Student: How does a nanobody grip a site made mostly of loops, where nonpolar side chains lie among acids and backbone polar groups?

The target is a cyclophilin-like domain-containing protein from Pseudoalteromonas: MHISLTIGETALTGTLLDTPAARDFYAQLPLQVSLSDFAQAEKIADLPKELSLSEAAAGCAGEPGDIAYYAPWGNLAIFYRHTAYAIGLVKLGALTGDLSALLAADGDTMCIRAQ

The starting nanobody is: QLQLVESGGGLVQPGGSLRLSCEASGSGFSLYVLAWYRQAPGKQRELVAWISHKGKSNYADSVKGRFTISRDNAKNTVYLQMNSLRPEDTAIYYCAANLKPELGGVSHWGKGTPVTVSS

Folding the sequences together gives this model.
Amino acid sequence: MHISLTIGETALTGTLLDTPAARDFYAQLPLQVSLSDFAQAEKIADLPKELSLSEAAAGCAGEPGDIAYYAPWGNLAIFYRHTAYAIGLVKLGALTGDLSALLAADGDTMCIRAQ
Amino acid sequence: QLQLVESGGGLVQPGGSLRLSCEASGSGFSLYVLAWYRQAPGKQRELVAWISHKGKSNYADSVKGRFTISRDNAKNTVYLQMNSLRPEDTAIYYCAANLKPELGGVSHWGKGTPVTVSS
């Protein structure tokens, strides 16, 4: 599953896994979300609906480029640095291409669309 | 630093019930995601359930409808109520606490409490 992400004039793309959580996320698209930076490692945004955790691993570490869902808080997370293991962090997919475009983007609103 | 001590394990017949407790010492318990894991002989440790700081919970498919995780922040304690126990539930059960790493979180583990389901 392919998605597009736009922040102001910046356009990014990503690829989602074929998992229950990723399919639930894909089914909510299109979305417009408010981004904030969290701990200088990830961009986060609240999701309007919870994702299914069926078949999900107990947790994972964040890796640069990862698109993930932190189930305990109900937020989307897009990582630009490595983070240690967190219970309830579920990988949904990854950004494709240059991660620096995410960091250079001008704006706090991200639009996410199915491709 | 958070320290975790499990109790309530033992020998039980199939179809029986046990309630595990995990008492934490240290600060910040109410901010942690609490979890129960189990490890059967010769198998890898697996997640049983977790509960968020707000009480949202998640269960492994193998225990859904039979096990209930809960927490009491006033007592710094997380519980696992295990009903309709099966021989396949035999394992050492571990309490874990995890705070999102960006908040200074390190995974904390208890020593485990053994549960045997056998006639």

Tutor: It has to cover nonpolar surface while giving buried polar groups partners. All structures and binding effects here are inferred by computation, not observed. Numbering is sequential along each chain.

Student: What does the first step, H53A with S107I, do?

Tutor: It scores above the start and becomes the current lead. In CDR3, Ile107 rests against target Tyr85, which serine only grazes. In CDR2, Ala53 gives up histidine's faint contact with target Pro72 and Trp73. The added packing may explain the gain, but neither substitution is isolated.

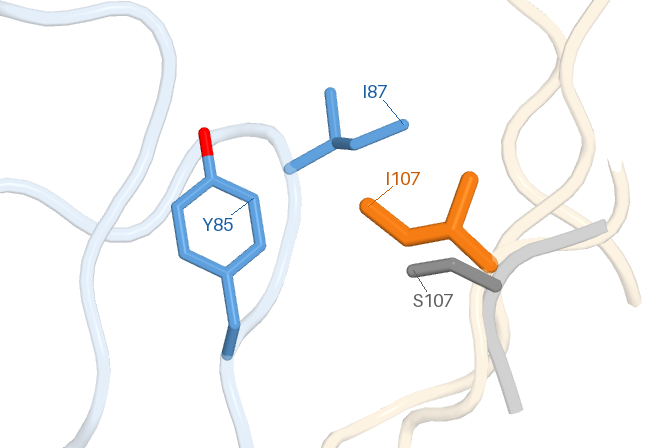
S107I beside target Tyr85 and Ile87, with the old side chain gray, the new orange and target residues blue. These views use one predicted model apiece and draw its polar contacts as dashes; the discussion ignores those that don't recur across predictions.

Student: And S52R?

Tutor: It scores far below the current lead. CDR2's Ser52 sits against target Pro72, and with arginine no reliable complex emerges. There is probably too little room for it.

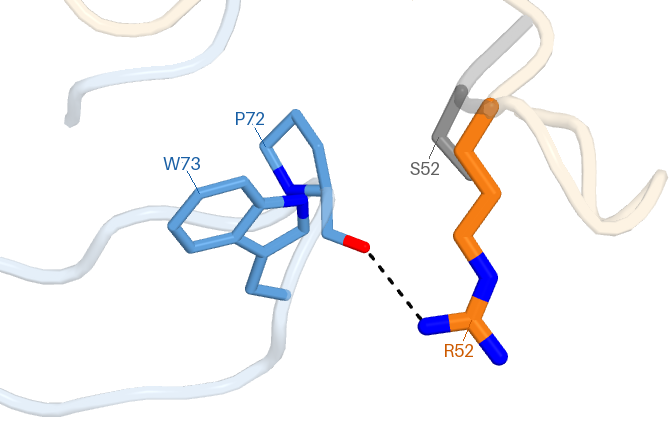
S52R with target Pro72 and Trp73.

Student: What about W50L with K100N?

Tutor: The pair is predicted to impair binding severely. CDR2's Trp50 spans target Ala71, Pro72, Ile87 and Gly88; leucine keeps only Pro72. CDR3's Lys100 lies against target Phe38, Tyr70 and Trp73 and forms a salt bridge with Glu42, whereas asparagine just brushes Phe38. The nanobody also shifts.

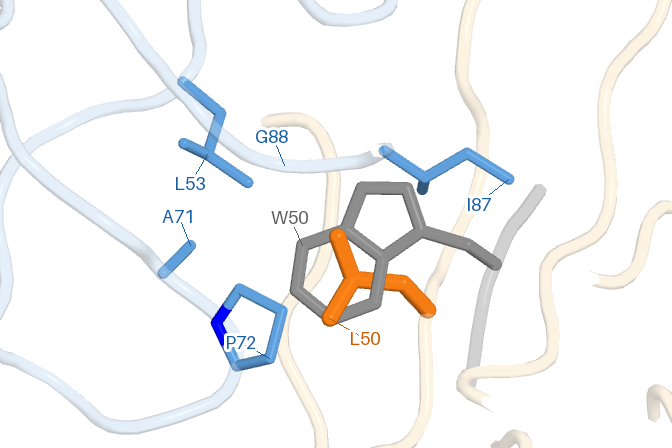
W50L with target Leu53, Ala71, Pro72, Ile87 and Gly88.

Student: E102R with I107Q?

Tutor: This greatly underperforms in silico. Arginine removes an acid near target Glu42, but forfeits this CDR3 position's packing against target Phe38 and Ala39. Polar Gln107 merely skims target Tyr85 and Ile87. Lost packing plausibly outweighs any relief of repulsion.

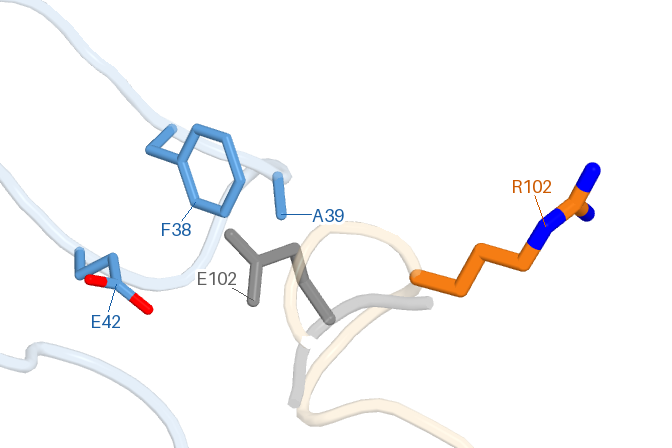
E102R with target Phe38, Ala39 and Glu42.

Student: How do V33F and P101W fare together?

Tutor: They score far below the current lead. CDR1's Val33 meets target Pro72 and Ile87, and CDR3's Pro101 meets target Ala84 and Ala86. The bulkier variant cannot be placed reliably, so crowding is only a guess.

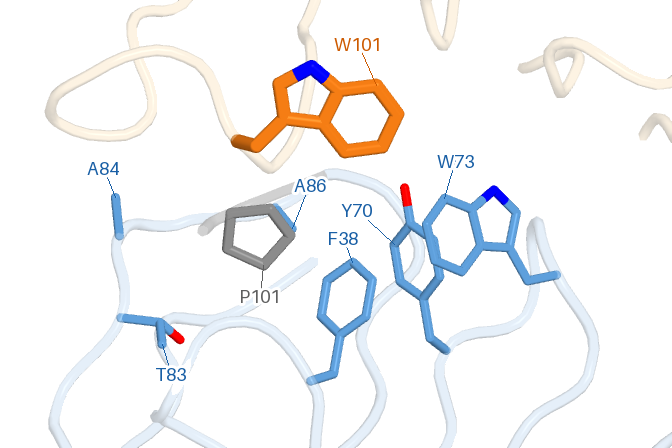
P101W laid onto the earlier design's pose, near target Phe38, Trp73, Ala84 and Ala86.

Student: And P101W with W50F?

Tutor: That is predicted to be deleterious. Phe50 reaches target Leu53, Ile87 and Gly88 but misses Ala71 and Pro72. Trp101 turns to target Phe38 and Trp73, apparently competing with its neighbours: binder Lys100 loses Trp73, and binder Glu102 loses Phe38 and Ala39.

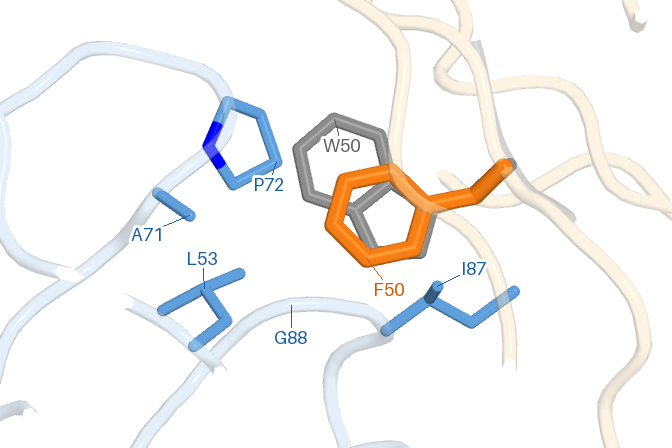
W50F with target Leu53, Ala71, Pro72, Ile87 and Gly88.

Student: What of A53G with K100R?

Tutor: The step is predicted to be neutral, so the current lead stays. Binder position 53 has no stable contact either way. Arg100 keeps the target's three aromatic rings without the Glu42 salt bridge, and binder Tyr37 picks up target Ile87. The packing may matter more than the bridge.

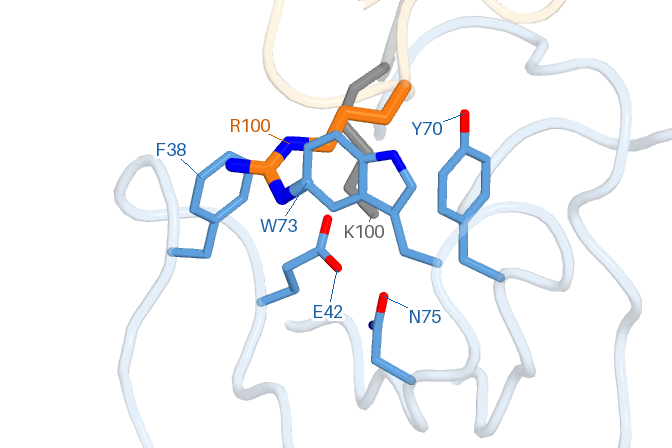
K100R with target Phe38, Glu42, Tyr70 and Trp73.

Student: S52V with I107W?

Tutor: It underperforms badly in silico. Ser52 and Ile107 contact target Pro72 and Tyr85 respectively, but their replacements yield no dependable complex. Either larger side chain could be a poor fit.

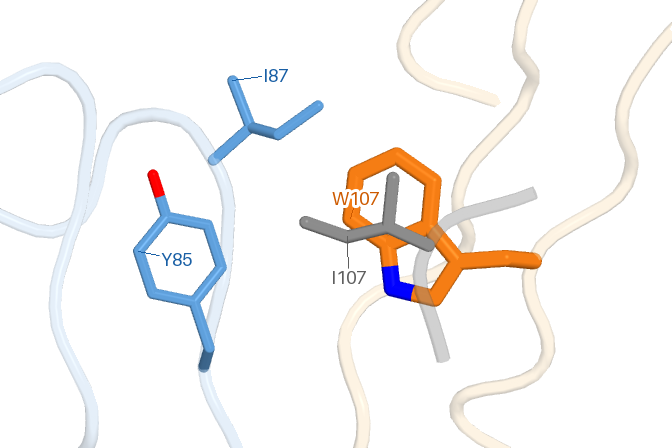
I107W with target Tyr85 and Ile87.

Student: What happens with S57T and G105S?

Tutor: They outperform the current lead in silico, and both are carried forward. Neither position, in CDR2 and CDR3 respectively, steadily touches the target before or after, so contacts do not explain the gain.

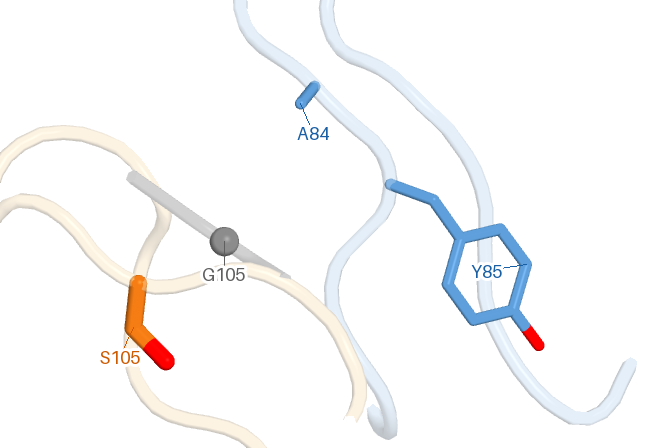
G105S with target Ala84 and Tyr85.

Student: And W50V alone?

Tutor: It is predicted to be strongly deleterious. Tryptophan covers target Leu53, Ala71, Pro72, Ile87 and Gly88, while valine gives no trustworthy binding arrangement. It is probably too small for that patch.

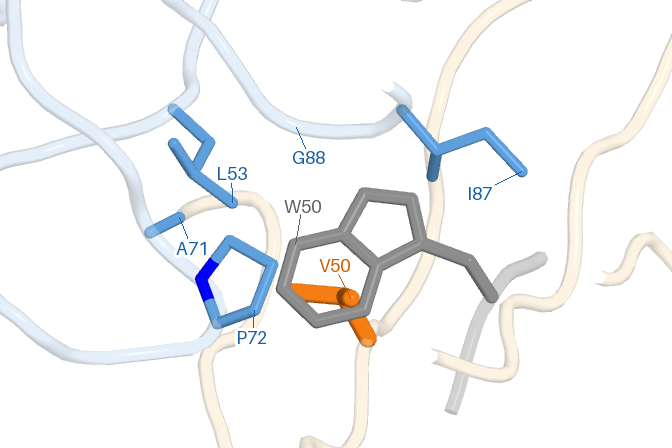
W50V with target Leu53, Ala71, Pro72, Ile87 and Gly88.

Student: How about P101S?

Tutor: It is predicted to improve binding greatly and joins the current lead. Serine abandons proline's contacts with target Ala84 and Ala86 and only grazes Phe38 and Ala39. However, binder Glu102 now hydrogen-bonds to the backbone of target Ala39, while binder Ser105 meets target Ala84 and bonds to the backbone of Tyr85. Removing proline's ring may let CDR3 settle differently, outweighing binder Lys56's lost packing against target Ala71.

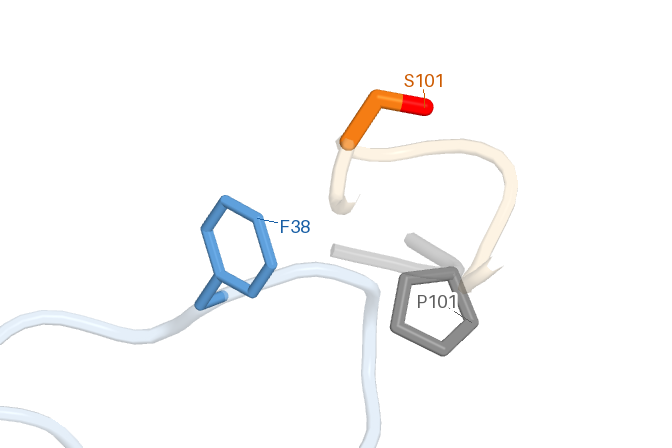
P101S near target Phe38, with the earlier binder laid onto the variant's pose.

Student: N98V with K100M?

Tutor: The variant scores far below the current lead and has no reliable placement. CDR3's Asn98 touches target Ile87 and hydrogen-bonds to its backbone, a bond valine's side chain cannot make. Methionine lacks lysine's charge for target Glu42. Either loss could contribute.

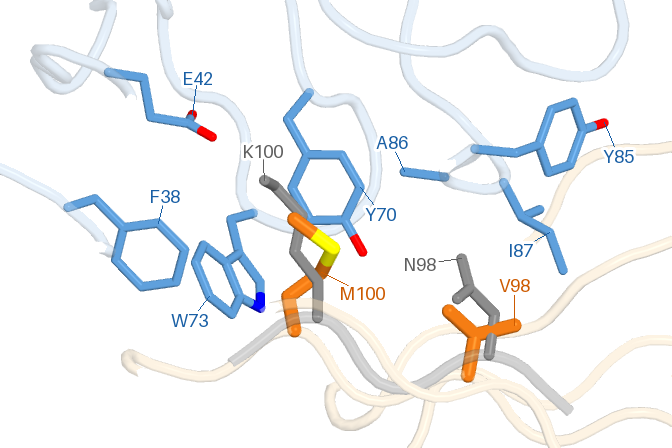
N98V and K100M with target Phe38, Glu42, Tyr70, Trp73 and Ile87.

Student: What does W50I do?

Tutor: It is predicted to impair binding sharply. Of tryptophan's target partners, isoleucine retains only Ile87. Binder Ala35 and Ile107 also reach that residue, but binder Val33 loses it, and binder Lys56 loses its hydrogen bond to target Tyr69.

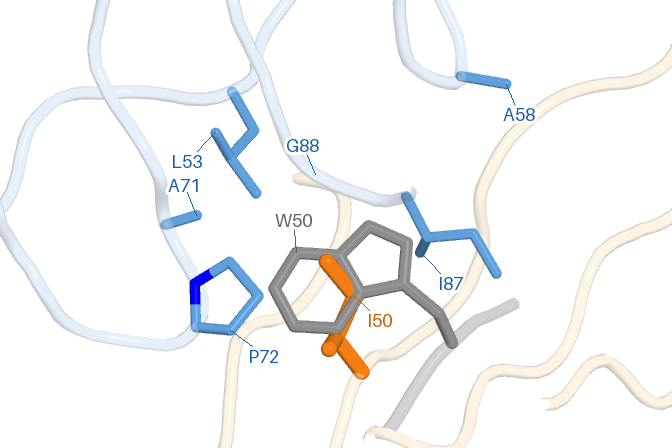
W50I with target Leu53, Ala58, Ala71, Pro72, Ile87 and Gly88.

Student: And W50L by itself?

Tutor: It too scores far below the current lead. Leucine holds only target Pro72, and new hydrogen bonds from binder Tyr37 and Asp61 do not compensate. Each isomer reaches a different part of the patch, suggesting that covering it takes the broad indole ring.

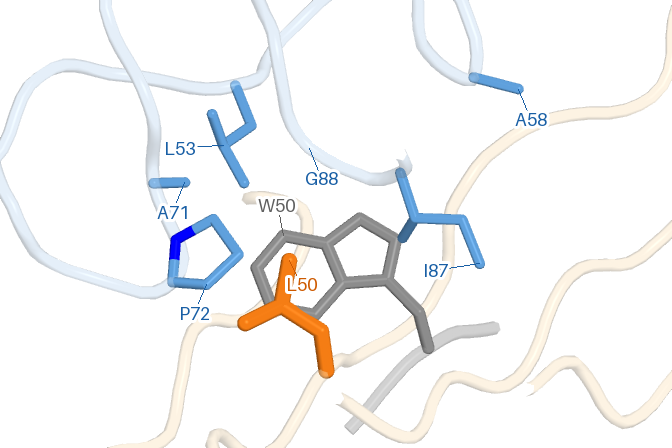
W50L with target Leu53, Ala58, Ala71, Pro72, Ile87 and Gly88.

Student: What about N98D with S101T?

Tutor: Together they underperform in silico. Both positions keep their contacts, but binder Ser105 loses its hold on target Ala84 and Tyr85. The new charge or threonine's branching may disturb the loop.

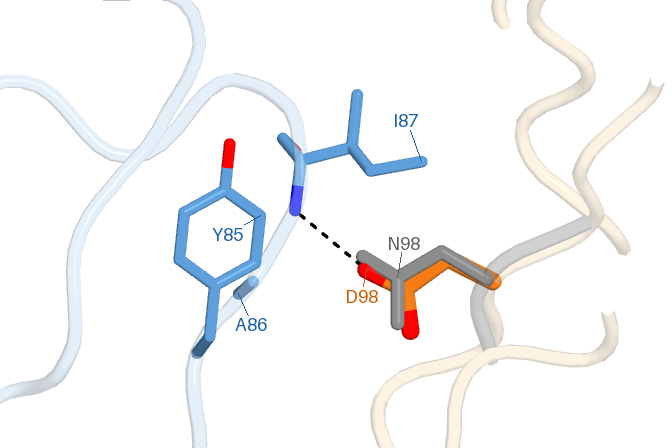
N98D with target Tyr85, Ala86 and Ile87.

Student: S52D with I107V?

Tutor: This is predicted to be deleterious. Asp52 still meets target Pro72, and Val107 target Tyr85, but binder Lys56 loses target Tyr69, and binder Tyr37 trades target Ala58 for a bond to Tyr85. Placing a charge against proline may be costly, though the shorter valine could also matter.

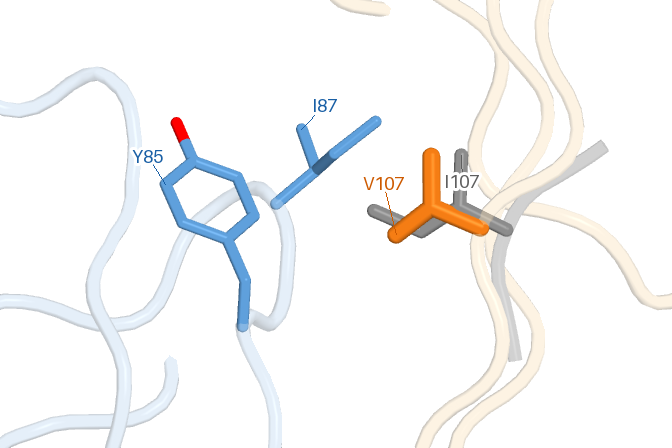
I107V with target Tyr85 and Ile87.

Student: Which design ranks highest overall?

Tutor: The one carrying H53A, S57T, P101S, G105S and S107I, which scores far above the start and has a confidently predicted interface: QLQLVESGGGLVQPGGSLRLSCEASGSGFSLYVLAWYRQAPGKQRELVAWISAKGKTNYADSVKGRFTISRDNAKNTVYLQMNSLRPEDTAIYYCAANLKSELGSVIHWGKGTPVTVSS

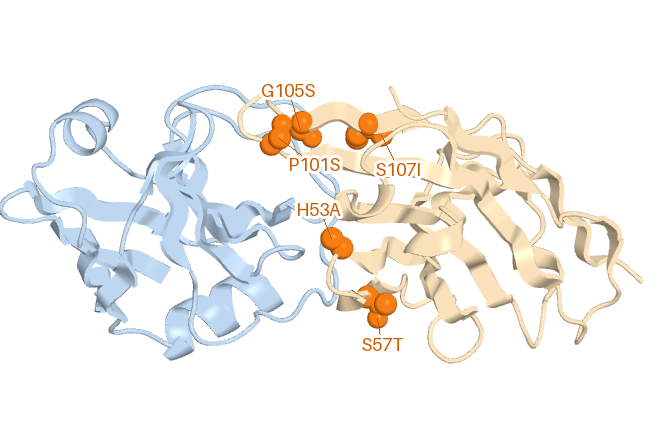
The final complex, with the target pale blue, the binder pale orange and side chains that differ from the start as orange spheres.

Student: So what does this target want from a binder?

Tutor: The predictions favor tryptophan at binder position 50, spread across the target patch around Pro72 and Ile87 and flanked by compact Val33 and Ser52. Binder Lys56 pairs with target Glu50, while framework Tyr37 and Leu47 cover target Ala58.

In CDR3, they favor a long, positive side chain at 100 against the target's aromatic rings, and serine at 101, with Asn98, Glu102 and Ser105 bonding to target backbone. Nonpolar Ile107 covers target Tyr85. Except at 101, these CDR3 preferences rest on paired substitutions.

They most clearly disfavor branched aliphatic residues at binder position 50 and arginine at 52. More tentatively, avoid large aromatics at 33, 101 and 107, and aspartate at 52 or 98.